# Swapping side chains on an antibody against a peptide transporter protein

The surface this antibody covers is a patchwork of helices and loops, with greasy side chains lying among charged ones. It belongs to a Planctomycetia peptide ABC transporter substrate-binding protein, possibly just one domain of it.

Target: MVRQISEADWRILRQLEPIARDRFCDRILSEVVGRATDATVGSHERYLAVYRLLEKRDRALSDAFDGLRRSTAFLQLARMRSLGLITEEEFARFSPETRQVVAVFSGDSQA

Starting antibody Fv: VH: EVQLVESGGGLIQPGGSLRLSCAASGLTLSKYAISWVRQAPGKGLEWVSVLFTPSFMFYAGSVKGRFTISRDNSKNTLYLQMNSLRAEDTAVYYCARSRFEKGMDVWGQGTTVTVSS VL: DIQMTQSPSSLSASVGDRVTITCRASQSVNSYLNWYQQKPGKAPKLLIYAASSLQSGVPSRFSGSGSGTDFTLTISSLQPEDFATYYCQQEYEFPVFTFGPGTKVDIK

Modelled complex:
Amino acid sequence: MVRQISEADWRILRQLEPIARDRFCDRILSEVVGRATDATVGSHERYLAVYRLLEKRDRALSDAFDGLRRSTAFLQLARMRSLGLITEEEFARFSPETRQVVAVFSGDSQA
Amino acid sequence: EVQLVESGGGLIQPGGSLRLSCAASGLTLSKYAISWVRQAPGKGLEWVSVLFTPSFMFYAGSVKGRFTISRDNSKNTLYLQMNSLRAEDTAVYYCARSRFEKGMDVWGQGTTVTVSS
Amino acid sequence: DIQMTQSPSSLSASVGDRVTITCRASQSVNSYLNWYQQKPGKAPKLLIYAASSLQSGVPSRFSGSGSGTDFTLTISSLQPEDFATYYCQQEYEFPVFTFGPGTKVDIK
Repeated sequence: MVRQISEADWRILRQLEPIARDRFCDRILSEVVGRATDATVGSHERYLAVYRLLEKRDRALSDAFDGLRRSTAFLQLARMRSLGLITEEEFARFSPETRQVVAVFSGDSQA
Repeated sequence: EVQLVESGGGLIQPGGSLRLSCAASGLTLSKYAISWVRQAPGKGLEWVSVLFTPSFMFYAGSVKGRFTISRDNSKNTLYLQMNSLRAEDTAVYYCARSRFEKGMDVWGQGTTVTVSS
Repeated sequence: DIQMTQSPSSLSASVGDRVTITCRASQSVNSYLNWYQQKPGKAPKLLIYAASSLQSGVPSRFSGSGSGTDFTLTISSLQPEDFATYYCQQEYEFPVFTFGPGTKVDIK
């Protein structure tokens, strides 16, 4: 029988998830500001650019954060890490086993 | 050049056992998730098992309890131990490198298992 | 378990045609959906990963779209070498990386 994420690591992920989500939203909001304030583009075109940007970013947000549960934990942690939303110090808080599983998911393990 | 090569297929009677091997060259198996995928004659692809680490692996419901995935790092080889074989296990068995969010990007050529009286 | 379906199960088309194949999941798989091509007697070949990302070395006439439950593989101008069976595959739900049943593309 294969193991699920440990309860200790699950608690760490649950603590980090809202922080990572907020970081991603901060990045998205910075992009919105850039699009909205580009004086070289007309107001209607800027409005449409912001709309399209939010549509695209909402899919990435959903992929990383929606439906977080123990059975999806390793996948979603790997996604958060691949988006640069988890610092190396934060990642180091997870057990060696969890870090290895996530590294293997990414195809870039430090063996 | 990255290669995966399966071996160990053959003809076996129902209830028998076989061990498949997947030898890797150009990549270190312990750094990747590796799957077994099978294809019955004239049928589609069916995922069978994946190994992430020695303590983290999964099986399809149809093979759970009968098949065991494992790895020998010193030989850079993945194994599939198949016990209590059934006619429905007849298939070409592939090993494939699974990369998170990047699919199964390296496949072996397959080895054929036939379970028949 | 997430069930995957594909439509159509087979089709015939002429060289140069635009071909569209659909894949549906019984519940959302977000963008964790891959497409493979398999020619007779050969191993599958990855075409598209993450719903819409083109694998290295795959011709640009192949494209993928969709998210959630509904996905599409499109071949913009069918070539003789595209004669194959195409499979979708989800990688969202542990422990299962389920393939669709396949769509066979024959040349008319």

All structures and binding effects here are computed, and none is an experimental finding. Antibody residues carry HC (heavy chain) or LC (light chain) and are numbered sequentially along each chain; unprefixed residues are the target's. Each candidate is built on, and compared with, the best design so far.

## 1. HC T53->N and LC N30->R

Pick the word for this candidate's binding: stronger or weaker?

Prediction: Weaker. In the starting design, HC T53 rests against Q100, while LC N30 touches D63 and hydrogen-bonds to the S62 backbone. The candidate has no reliable pose, and either swap could be responsible.

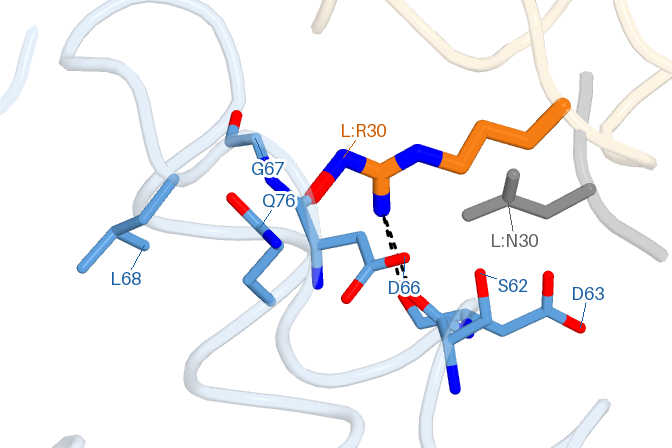
LC N30->R near S62, D63 and D66, with the old side chain gray, the new one orange and target residues blue. Only one of the repeated predictions is pictured each time, with dashes for its possible hydrogen bonds; the discussion ignores those that don't recur across predictions.

## 2. HC M57->P

In which direction does this swap push binding?

Prediction: Sharply downward. HC M57 has no lasting target contact, yet the proline version cannot be placed with confidence. Proline restricts the backbone and may distort CDR-H2, where the flanking HC F56 and HC F58 both touch the target.

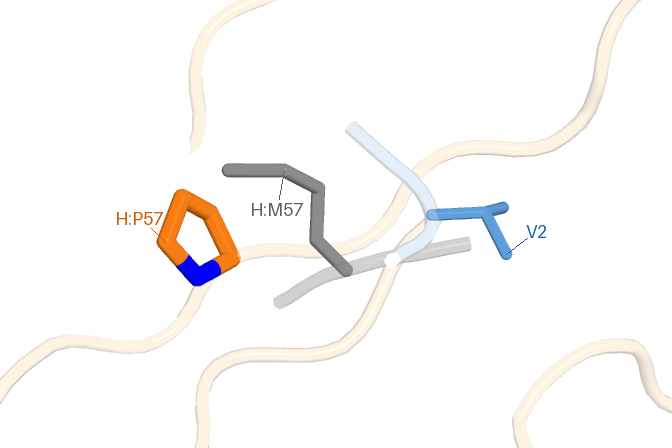
HC M57->P with target V2.

## 3. HC S55->D

Does binding get worse or better here?

Prediction: Most likely neither. The serine grazes V2 and E97, and the aspartate grazes R3 and E97. Elsewhere, HC F100 picks up S106. A charge between opposite charges may gain little, and the starting design stays.

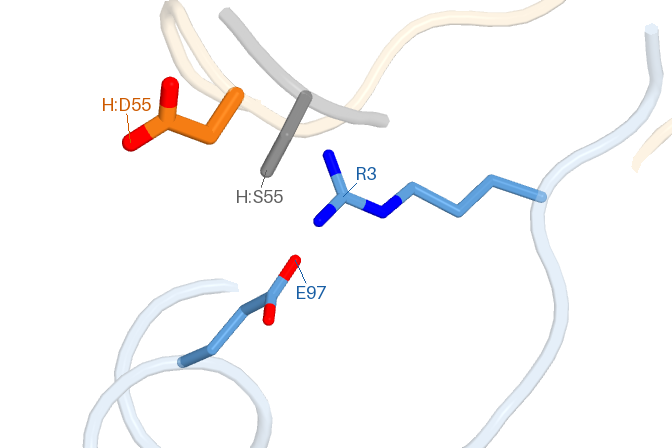
HC S55->D near R3 and E97.

## 4. HC F100->I and LC S31->D

Does the antibody become less sticky toward the target?

Prediction: Yes, much less. HC F100 lies against L75, A78, R79 and F105, and the LC S31 backbone hydrogen-bonds to D63. No dependable pose emerges. An aspartate could repel D63, but neither swap is tested alone.

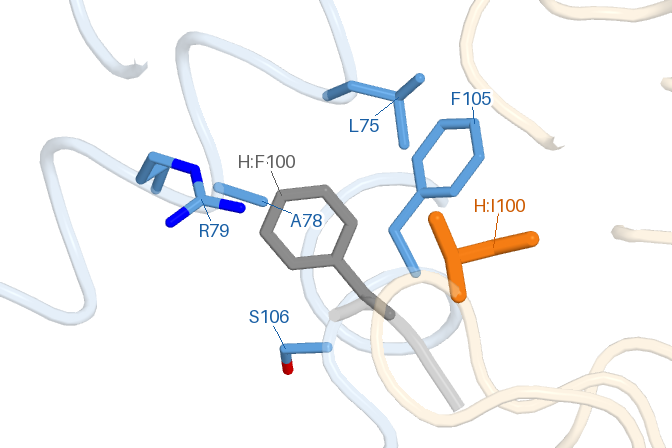
HC F100->I among L75, A78, R79 and F105.

## 5. HC F100->V and LC E93->D

Stronger or weaker binding for this pair?

Prediction: Stronger. Valine covers less than the ring did, touching F105 and S106, but keeps the backbone-to-backbone hydrogen bond with F105. LC E93 had no steady partner, whereas the shorter aspartate forms a salt bridge with R69 and a hydrogen bond with S71. LC N30 also gains a bond to the D66 backbone. The credit cannot be divided, and both swaps carry forward.

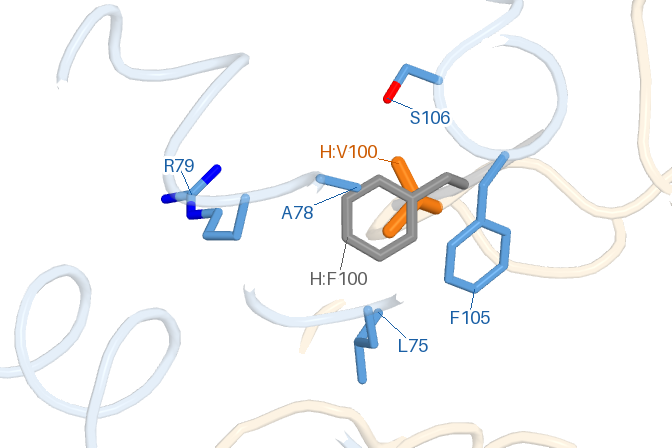
HC F100->V near L75, F105 and S106.

## 6. HC T53->N and LC N30->S

Which way do these swaps move binding?

Prediction: Far downward. HC T53 sits against Q100 and V101, and LC N30 bonds to the backbones of S62 and D66. The new pose is uncertain. This pair shares HC T53->N with candidate 1, hinting that threonine's methyl-bearing branch suits that spot, though LC N30 changes both times.

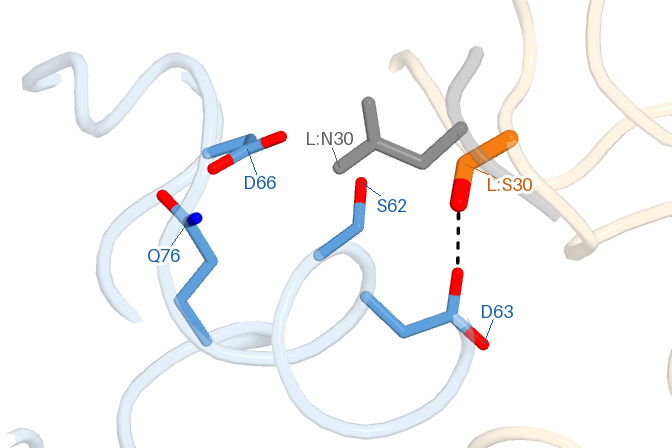
LC N30->S near S62, D63 and D66.

## 7. LC F94->H

Can you tell whether binding gets worse or better?

Prediction: Much better, most likely. Phenylalanine leans on F74 and F105, while histidine sits against S71. A smaller, polar ring may suit that serine's surroundings, although the contacts alone do not explain so large a gain. The swap is kept.

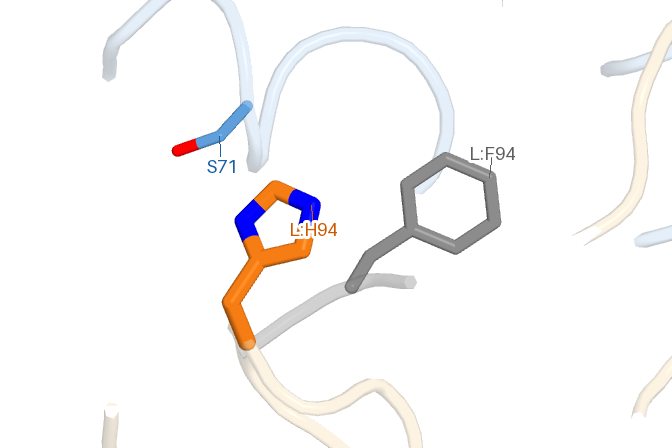
LC F94->H beside S71, with the old binder laid onto the new pose.

## 8. LC S31->Y and LC S52->A

Is this candidate less sticky toward the target?

Prediction: Yes, far less. LC S31 hydrogen-bonds to D63 through both backbone and side chain, and LC S52 bonds to R59. No trustworthy pose results. Losing both small hydroxyl side chains, and adding a bulky ring, plausibly disrupts this polar patch.

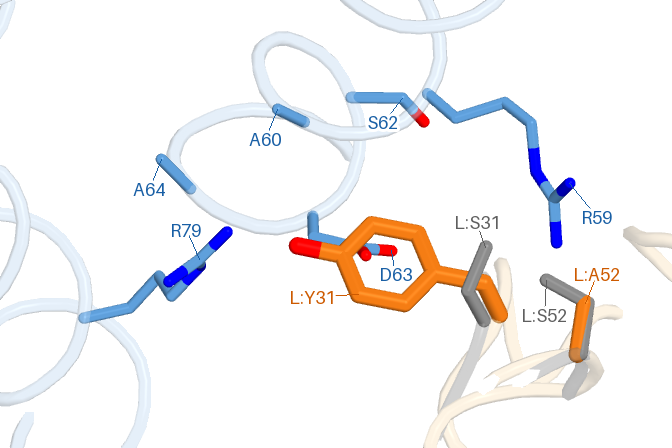
LC S31->Y and LC S52->A near R59, D63 and R79, with the variant laid onto the earlier design's pose.

## 9. HC R99->Y

Which word fits the binding: stronger or weaker?

Prediction: Weaker. The arginine makes no steady target contact. Tyrosine reaches S106 and G107, and LC H94 gains L75, so the contacts leave the decline unexplained.

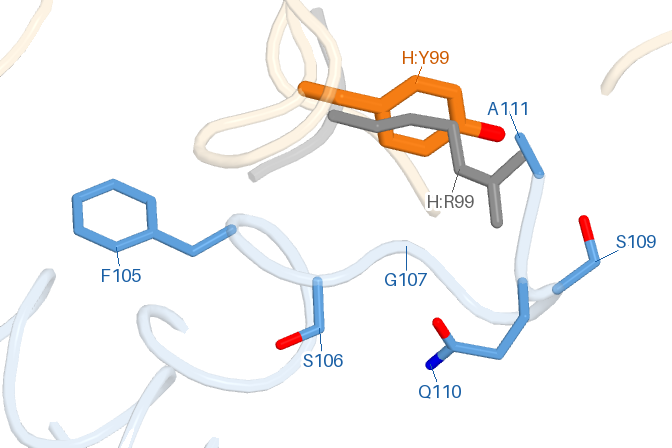
HC R99->Y near S106 and G107.

## 10. LC E91->L

Where does this swap push binding?

Prediction: Upward. Both side chains only brush L75. The benefit may come from removing a charge that is costly to bury beside a greasy residue. Leucine joins the best design so far.

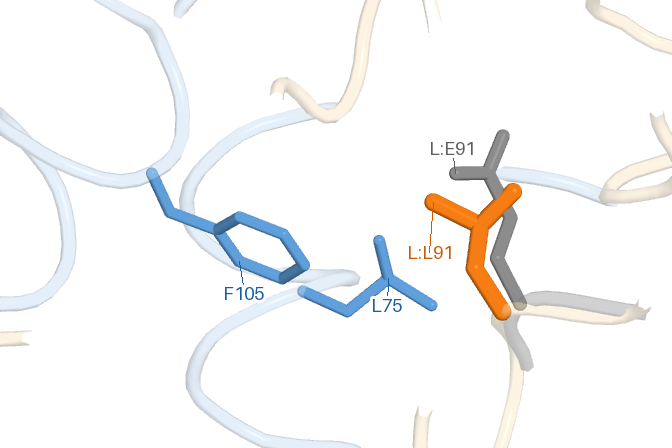
LC E91->L near L75 and F105.

## 11. HC S98->R

Worse or better binding with this one?

Prediction: Worse, most likely. Serine has no regular contact, and arginine skims L75 and F105. HC Y32 gains a hydrogen bond to D108 and LC H94 meets F105, but LC D93 loses its salt bridge with R69. That loss, or a charge near greasy residues, may outweigh the gains.

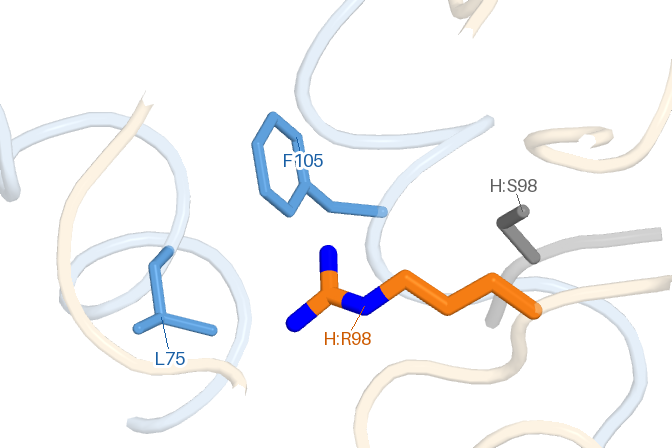
HC S98->R near L75 and F105.

## 12. LC N30->L

Does the antibody lose stickiness?

Prediction: No, it is about equally sticky. Leucine gives up the hydrogen bonds to the S62 and D66 backbones but nestles against D63 and D66, while LC Y92 gains R69. Packing seems to compensate. Asparagine stays.

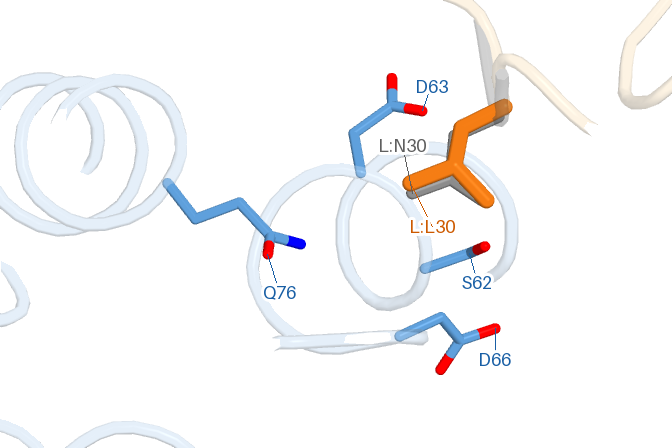
LC N30->L near S62, D63 and D66.

## 13. HC Y32->H

Is binding stronger or weaker?

Prediction: Neither; about equal. Tyrosine rests on G107, whereas histidine only grazes V104, S109, Q110 and A111. The G107 contact apparently matters little, and tyrosine remains.

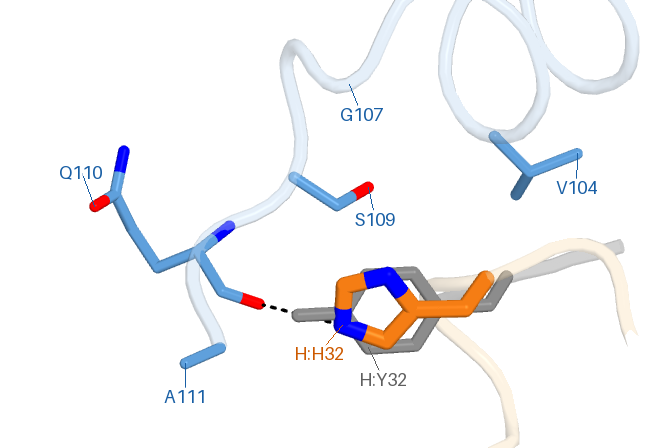
HC Y32->H near V104, G107 and S109.

## 14. HC F56->W and LC Y92->Q

In which direction does this pair send binding?

Prediction: Downward. Tryptophan retains phenylalanine's contacts with R3, Q4, F74 and V101 and adds a hydrogen bond to E97. HC E101 gains one to S82. Glutamine keeps T72 and adds L75, but lacks tyrosine's bonds to the D66 and G67 backbones. Their loss is a plausible cause, though the swaps are not separated.

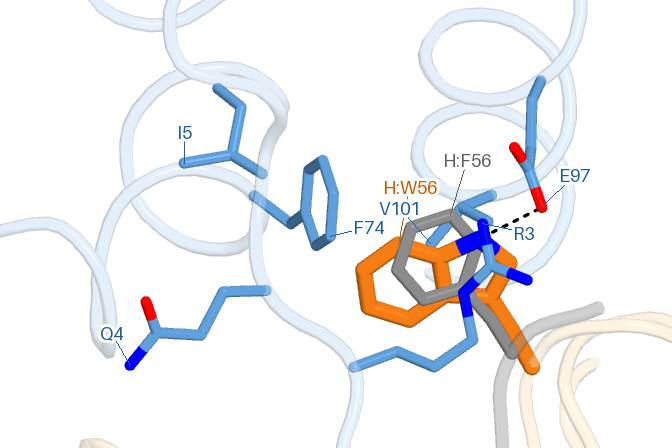
HC F56->W among R3, Q4, F74, E97 and V101.

## 15. HC K31->H and LC D93->N

Would you say binding gets worse or better?

Prediction: Much worse, most likely. HC K31 touches A111 and bonds through its backbone to S109; histidine merely brushes V104 and G107. Neutral LC N93 keeps the S71 hydrogen bond but loses the R69 salt bridge and the T72 contact. Either loss could matter, and a new bond from HC E101 to S82 does not compensate.

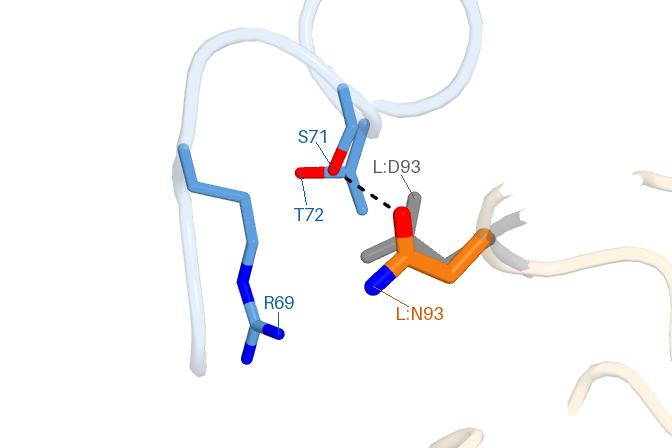
LC D93->N near R69, S71 and T72.

## 16. HC V100->A and LC S31->W

Do these swaps make the antibody less sticky?

Prediction: Yes, by a wide margin. Alanine still bonds to F105 but no longer reaches L75. Tryptophan lies against R59 and D63 without serine's hydrogen bonds. LC Y32 gains a bond to R79, but HC E101 loses its R79 salt bridge, LC N30 its S62 bond and LC D93 its T72 contact. Such scattered changes suggest a shifted fit, which either swap might cause.

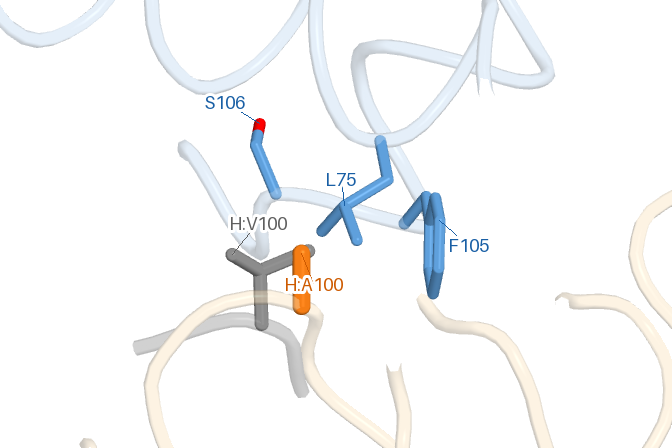
HC V100->A near L75, F105 and S106.

## What this target wants

The best design overall is candidate 10, carrying HC F100->V, LC E91->L, LC E93->D and LC F94->H. It is predicted to bind far better than the start, with a confidently modelled interface.

Final design: VH: EVQLVESGGGLIQPGGSLRLSCAASGLTLSKYAISWVRQAPGKGLEWVSVLFTPSFMFYAGSVKGRFTISRDNSKNTLYLQMNSLRAEDTAVYYCARSRVEKGMDVWGQGTTVTVSS VL: DIQMTQSPSSLSASVGDRVTITCRASQSVNSYLNWYQQKPGKAPKLLIYAASSLQSGVPSRFSGSGSGTDFTLTISSLQPEDFATYYCQQLYDHPVFTFGPGTKVDIK

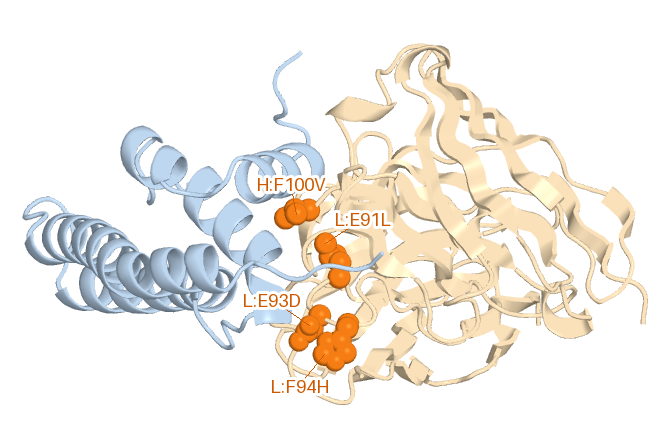
The final complex, with the target pale blue, the binder pale orange and side chains that differ from the start as orange spheres.

The predictions favor a design with an aromatic CDR-H2, where HC F52, HC F56 and HC F58 cover V104, F105, F74, V101 and V2, with HC T53 alongside. HC V100 supplies a compact greasy side chain and a backbone bond at F105. Acids at HC E101 and LC D93 meet R79 and R69, while LC S31, LC Y32 and LC Y92 hydrogen-bond along the loop-side patch from D63 to G67. The clearest single gains come from histidine at LC 94 and uncharged leucine at LC 91, and LC 30 and HC 32 tolerate some change.

The predictions disfavor proline at HC 57, arginine at HC 98 and tyrosine at HC 99. Paired swaps also caution, less firmly, against asparagine at HC 53, acid or bulk at LC 31, and giving up LC Y92's hydrogen bonds or LC D93's charge.